**A Nanobody on the Mrr Domain of a Catenulispora Restriction Endonuclease**

One leucine on a helix of the target is touched by four separate residues of the starting nanobody, from all three of its binding loops (CDRs). The target is a type IV restriction endonuclease Mrr domain-containing protein from Catenulispora; enzymes of this type cut modified DNA. The structures and outcomes described here are computed, not measured: they are plausible predictions from a structural model that no experiment has checked.

Target sequence: MSDALMWSPNNGSGSEATVVEVFSKWLAEQGWELTRLPAHGDYPDIDARHPDGRRLVVEAKGFTRDSSTDLDAGYGQLLRRMKGEPATTYALVVAGTVVRFAQRVPSEVRSALGISLYTVDFTGKVALVDGSPL

Starting nanobody sequence: QVQLVESGGGLVQAGGSLRLSCAASGSNFRIVLMGWYRQAPGKQRELVATISMLGKINYADSVKGRFTISRDNAKNTVYLQMNSLKPEDTAVYYCRHYVLIGSSLGDYWGQGTQVTVSS

The predicted pose of the binder on its target:
């Protein structure tokens, strides 16, 4: 809560850490088991497994002074992790106030790349913008 | 920097076929999505077909069963085989690729090639 308010003078965005925390909690409520990840290194922001055998790999982006560049990097990070692994899906999760930067990549292109787009608002609500529902 | 060069456009009668090619050149890049778009006069540019780095293919509904996208990764070239062409396929066809240069995702367009289908 407080970190999101510090990053958003309009109360409409949150830090990347807040986005990760909110989305991770939402996933856990959906039955996803989160993999414990090191703080540093080449790891996704979230790596989750569901008891039905699915895996979800997520890059998260919050509000920053250069959100346009950050969103481009988020796509790059997801794309470099795509190895064609079975039962694995990929998502970009963003603070609602920066979703327009993610949408510079059109929805049909995200679909072609196999990337789902989610938002998190400052109240903790998670919404699917486009892609495969969980 | 990445440059895309299309070829293979031209005039063809309805029911005919054309094969478009798009060759990518440059240094230190990885193509993650290869695509064909088209723009008919007075209309918005629309997606025709894509093929991803993992081999996933998508087509616009209007071309399914008639067009085939393929690639040659060794030549960094994508092809669009267009069969059973209709007058409504008349458009400038563009290749557009999404490319990683380092950690940054960007997109590149070719200059376009005209396809004209006469009735």
């Amino acid at each position: 809560m407080s970190d999101a308010l510090m990053w958003s003078p309009n109360n409409g965005s949150g830090s990347e850490a807040t986005v990760v925390e909110v989305f991770s909690k939402w996933l856990a409520e959906q039955g996803w088991e989160l993999t414990r990840l090191p703080a540093h290194g080449d790891y996704p922001d979230i790596d989750a497994r569901h008891p039905d055998g699915r895996r979800l790999v997520v890059e998260a982006k919050g509000f920053t002074r250069d959100s346009s560049t950050d969103l481009d990097a988020g796509y790059g990070q997801l794309l470099r992790r795509m190895k064609g692994e079975p039962a694995t899906t990929y998502a970009l999760v963003v603070a609602g106030t920066v979703v327009r930067f993610a949408q510079r990549v059109p929805s049909e292109v995200r679909s072609a790349l196999g990337i789902s787009l989610y938002t998190v608002d400052f109240t903790g609500k998670v919404a699917l913008v486009d892609g495969s529902p969980l | 920097q990445v440059q895309l060069v299309e070829s293979g456009g031209g005039l063809v009668q309805a029911g005919g076929s054309l094969r478009l090619s798009c060759a990518a050149s440059g240094s230190n890049f990885r193509i993650v999505l290869m695509g064909w778009y088209r723009q008919a006069p007075g209309k918005q540019r629309e997606l025709v077909a894509t093929i991803s780095m993992l081999g996933k293919i998508n087509y616009a509904d209007s071309v399914k069963g008639r067009f085939t996208i393929s690639r040659d990764n060794a030549k960094n070239t994508v092809y669009l085989q267009m069969n059973s062409l209709k007058p409504e396929d008349t458009a400038v066809y563009y290749c557009r690729h999404y490319v990683l240069i380092g950690s940054s995702l960007g997109d590149y367009w070719g200059q376009g090639t005209q396809v004209t289908v006469s009735s």

Residues are numbered sequentially along each chain, not by an antibody scheme. The leucine is the target's L79. In the starting model it met the binder's V32 (CDR1), M53 (CDR2), and L100 and L105 (CDR3). Nearby, the binder's L33 (CDR1) lay against the target's V109, A112 and L113, its K56 (CDR2) hydrogen-bonded to the backbone of the target's S111, and its S103 (CDR3) hydrogen-bonded to the target's R80. This starting design was the first baseline. Each variant below was compared with the baseline of its moment and replaced it only where stated.

1. The first variant carried the mutation S104->L in CDR3. The binder's S104 had made only slight contact with the target's D72. The change was predicted to strengthen binding, and the variant became the new baseline. The new leucine rested against the target's D72 and A73. A likely reason is that a larger, nonpolar side chain covered the alanine in a way the small, polar serine could not.

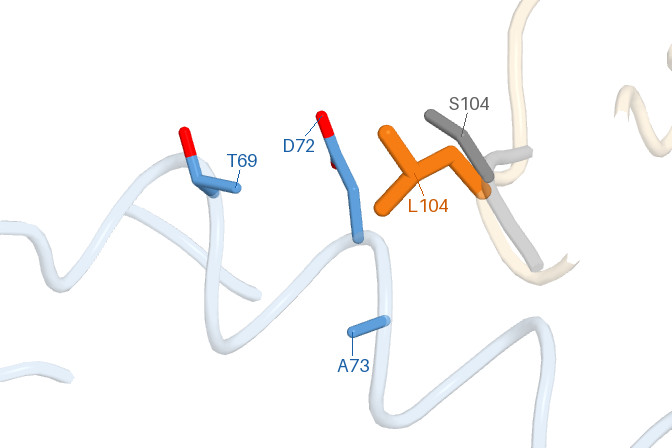
Close-up of S104->L near the target's T69, D72 and A73, with the old side chain gray, the new one orange and the target's residues blue. Dashes in these pictures mark polar contacts in a single prediction; some don't hold up in repeat predictions, and the text doesn't count them.

2. The next mutation was R30->S in CDR1. The binder's R30 had only grazed the target's L79, R80 and M82. The modelled interaction came out about as strong as before, so the baseline did not change. The serine had no steady contact with the target. The arginine's contacts were probably too light for their loss to matter much.

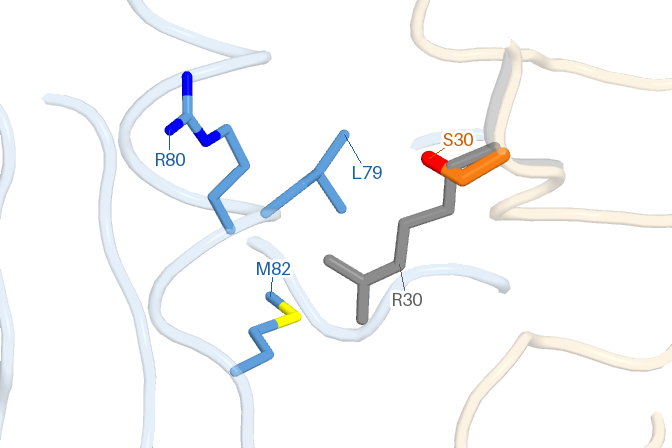
Close-up of R30->S near the target's L79, R80 and M82.

3. In CDR2, the mutation M53->F was made at a residue already lying against the target's L79 and M82. The variant was expected to be a stronger binder than the baseline, and it took the baseline's place. The phenylalanine met the same two target residues, so the list of contacts does not explain the gain. Its broad aromatic ring may simply have suited these nonpolar neighbours better than the methionine's flexible chain.

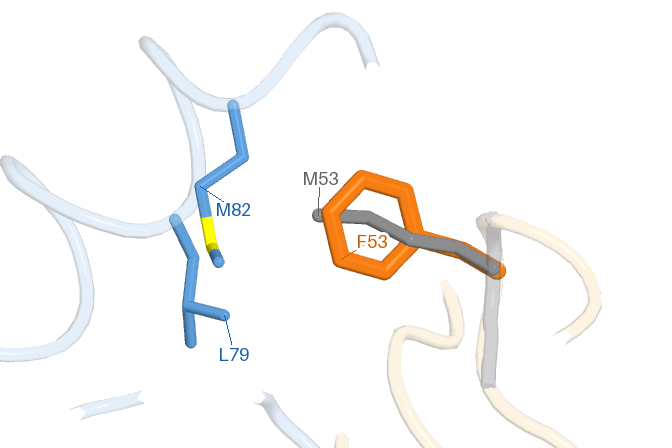
Close-up of M53->F near the target's L79 and M82.

4. S52->D, also in CDR2, replaced a serine that had brushed against the target's A112. The mutation was predicted to weaken binding severely, and the baseline stood. The aspartate made only light contact with A112 and L113, while the binder's V32 lost its contact with L113 and its L105 lost L79. A negative charge placed beside nonpolar residues, with nothing to pair with it, is a likely cause.

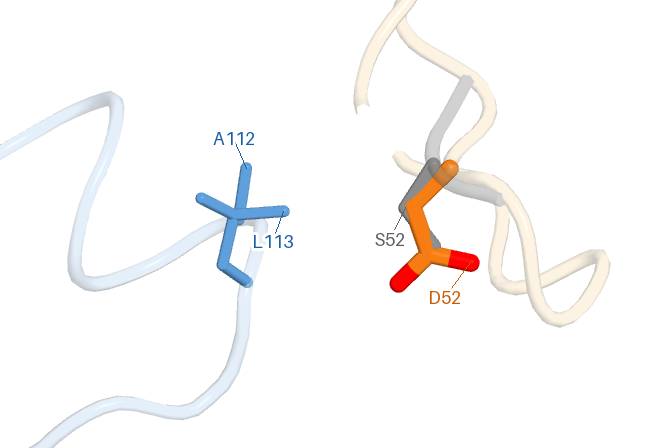
Close-up of S52->D near the target's A112 and L113.

5. The mutation L105->V shortened a CDR3 side chain that had lain against the target's Y75 and L79. Here the modelled interaction became much weaker, and the variant was not carried forward. The valine only skimmed D72 and Y75. Contacts were also lost between the binder's V32 and the target's L113, and between the binder's L104 and the target's A73. The smaller side chain probably could not fill the space the leucine had occupied.

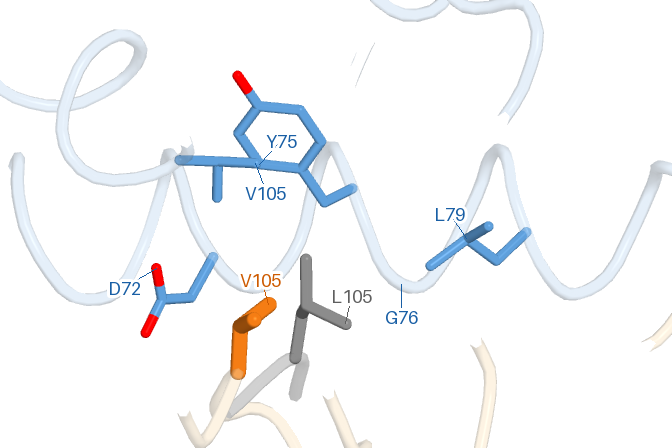
Close-up of L105->V near the target's D72, Y75, G76, L79 and V105.

6. L33->Y changed a CDR1 leucine that had nestled against the target's V109, A112 and L113. The variant was expected to be a far weaker binder, and the baseline was kept. The model could not place it on the target with confidence, so there are no new contacts to interpret. The tyrosine's larger size and polar hydroxyl may both have been unwelcome in this nonpolar setting.

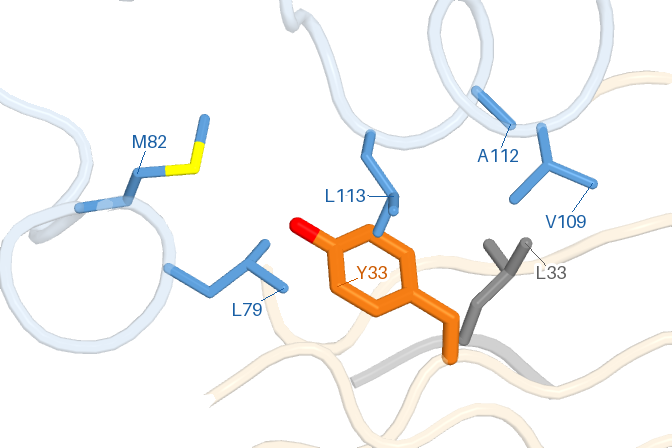
Close-up of L33->Y, laid onto the earlier design's pose, near the target's L79, M82, V109, A112 and L113.

7. In CDR3, the mutation L100->W enlarged a side chain that had been in contact with the target's L79. Binding was predicted to weaken greatly, which left the baseline as it was. The tryptophan met the target's G76 and R80 instead of L79, and the binder's L104 lost its hold on A73. The indole was probably too bulky to take the leucine's place without disturbing its neighbour.

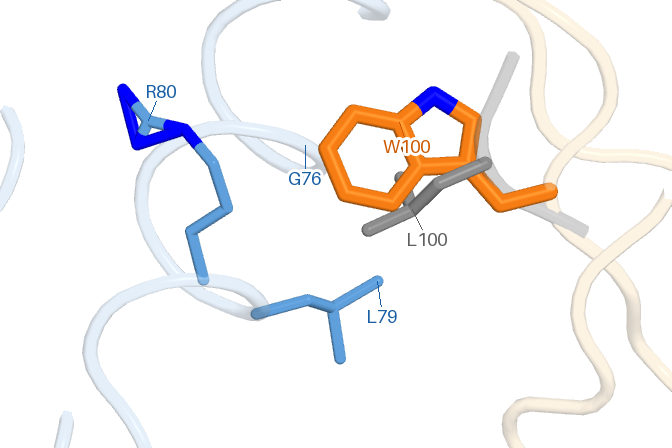
Close-up of L100->W near the target's G76, L79 and R80.

8. Two mutations came together in this variant: F53->W in CDR2 and S103->T in CDR3. The binder's F53 had covered the target's L79 and M82, while its S103 had made light contact with D72, A73, G76, Q77 and R80. The pair was predicted to weaken binding, and the baseline held. The tryptophan kept both of F53's contacts and the threonine settled against R80, so the contacts do not explain the loss. Nor can it be assigned to either mutation.

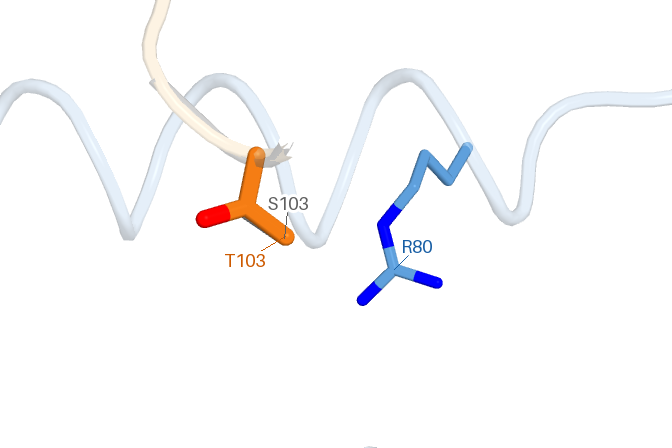
Close-up of S103->T near the target's R80.

9. K56->F in CDR2 removed the lysine whose side chain had hydrogen-bonded to the backbone of the target's S111. The modelled interaction grew weaker, and the mutation was not kept. The phenylalanine only touched A112 lightly. Its side chain cannot form a hydrogen bond of the lysine's kind, which probably accounts for at least part of the loss.

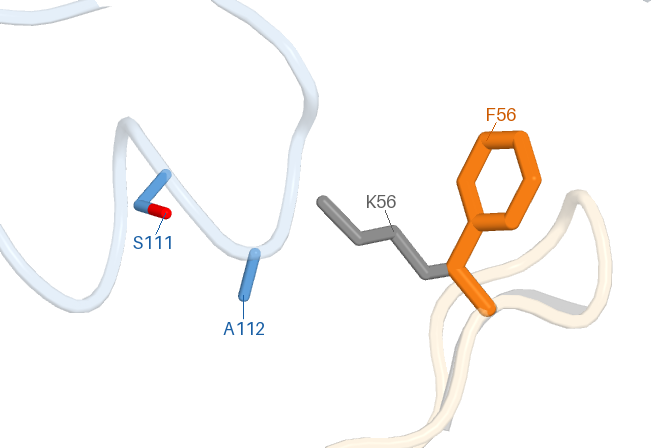
Close-up of K56->F near the target's S111 and A112.

10. This variant carried S103->Y alone, at the CDR3 serine with light contacts to the target's D72, A73, G76, Q77 and R80. It was expected to bind about as well as the baseline, which therefore stayed in place. The tyrosine lay against Q77 and R80, but the binder's R30 now sat close to the target's R80. Repulsion between the two positive charges may have offset the benefit of the larger contact.

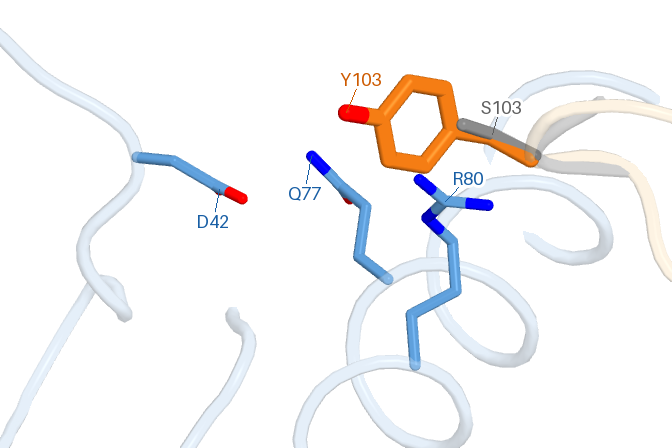
Close-up of S103->Y near the target's Q77 and R80.

11. The mutation L33->P returned to the CDR1 leucine facing the target's V109, A112 and L113. The variant was predicted to bind far more weakly, and the baseline was retained. Again the model gave no trustworthy placement, so the contacts cannot supply a reason. Proline is smaller than leucine and stiffens the backbone, and either property might have mattered.

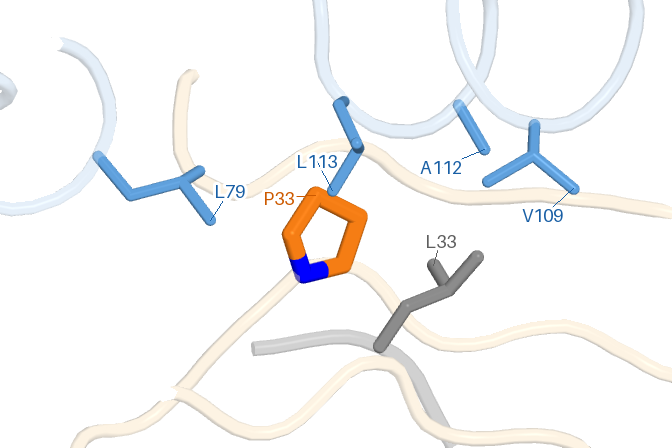
Close-up of L33->P near the target's L79, V109, A112 and L113.

12. V32->W enlarged the CDR1 valine that had contacted the target's L79 and L113. The modelled interaction was much weaker, and the baseline remained. The tryptophan reached L79 and R80 but not L113. The binder's F53 and L105 both lost L79, and its L104 lost A73. The much larger side chain probably crowded out its neighbours.

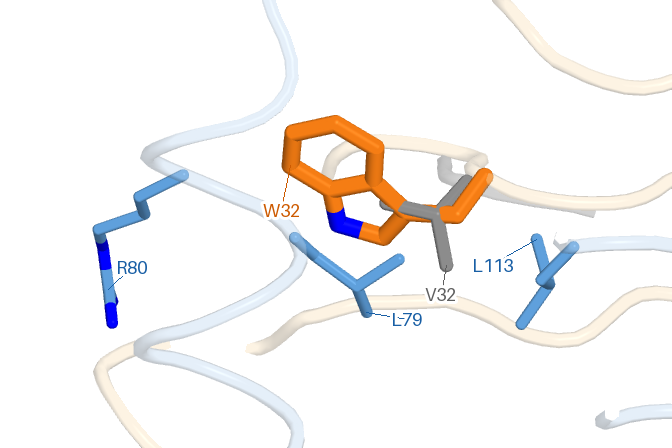
Close-up of V32->W near the target's L79, R80 and L113.

13. Two mutations were combined here: R30->E in CDR1 and S103->D in CDR3. In the baseline, the binder's R30 had touched the target's R80 slightly, and its S103 had made light contact with D72, A73, G76, Q77 and R80. Together they were predicted to strengthen binding, and the double variant became the new baseline. Both new acids formed salt bridges with R80. The binder's L100 also came to rest against R80, and the backbone of its G102 hydrogen-bonded to it. Opposite charges are the likely reason, though the share owed to each mutation is unknown.

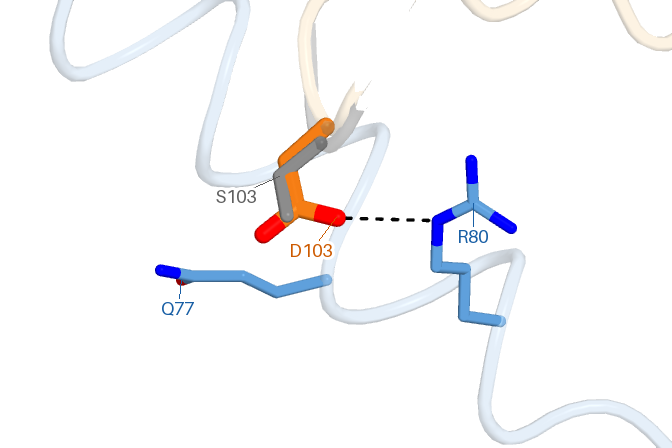
Close-up of S103->D near the target's Q77 and R80.

14. L100->F put an aromatic ring in place of the CDR3 leucine, which now contacted the target's G76, L79 and R80. The variant was expected to be a much weaker binder, so the baseline was unchanged. The phenylalanine met the same three residues, but the binder's V32 lost L113 and its L105 lost a backbone-to-backbone hydrogen bond with D72. The larger, more rigid ring may have disturbed the surrounding fit.

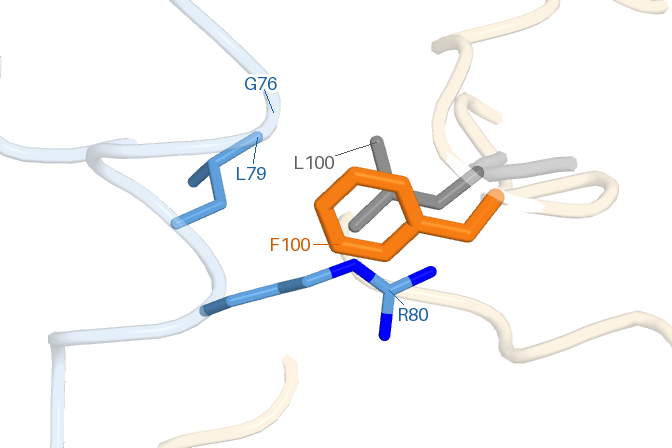
Close-up of L100->F near the target's G76, L79 and R80.

15. The mutation L105->I kept the size of the CDR3 side chain but changed its branching. The binder's L105 had contacted the target's Y75 and L79 and shared a backbone-to-backbone hydrogen bond with D72. The modelled strength was essentially unchanged, and the baseline stayed. The isoleucine kept the hydrogen bond and Y75, gave up L79, and met D72 and the target's own V105. The binder's D103 also gained a backbone-to-backbone hydrogen bond with G76. These gains and losses may roughly have cancelled.

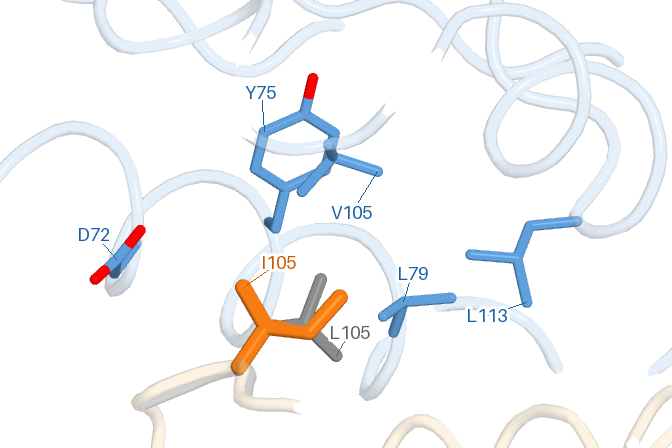
Close-up of L105->I near the target's D72, Y75, L79, V105 and L113.

The best design overall was the baseline set by variant 13, which carries R30->E, M53->F, S103->D and S104->L. It is predicted to bind far more strongly than the starting nanobody, through an interface modelled with confidence.

Final nanobody sequence: QVQLVESGGGLVQAGGSLRLSCAASGSNFEIVLMGWYRQAPGKQRELVATISFLGKINYADSVKGRFTISRDNAKNTVYLQMNSLKPEDTAVYYCRHYVLIGDLLGDYWGQGTQVTVSS

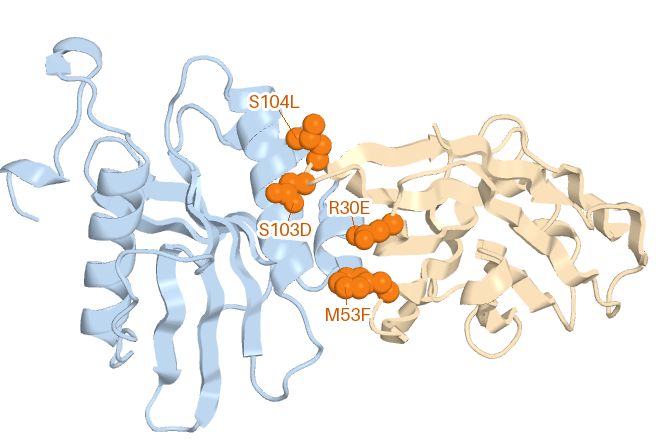
The whole final complex, with the target in pale blue, the binder in pale orange and the side chains that differ from the start as orange spheres.

For this target, the predictions favor a closely fitted nonpolar core with charge placed beside it. Around the target's L79 and L113, binder position 32 kept its valine, since tryptophan there cost neighbouring contacts. Position 33 favored leucine over both tyrosine and proline. Position 100 also favored leucine; the two larger aromatics tried were much worse. At position 105, leucine and isoleucine were about equal, while the shorter valine fell far behind.

Size was not unwelcome everywhere. Position 53 gained from phenylalanine over methionine, though tryptophan remains unresolved because it was tried only alongside S103->T. Position 104 favored leucine, which covers the target's A73.

Polar groups seem to need a partner. The lysine at position 56 has one in the backbone of S111, and phenylalanine was a poor substitute. The target's R80 invites negative charge: glutamate at position 30 and aspartate at position 103 helped as a pair, while serine at 30 and tyrosine at 103, each tried singly on earlier baselines, changed little. An acid at position 52, facing A112 and L113, is best avoided, as are swaps in the core that add bulk or shorten a well-fitted side chain.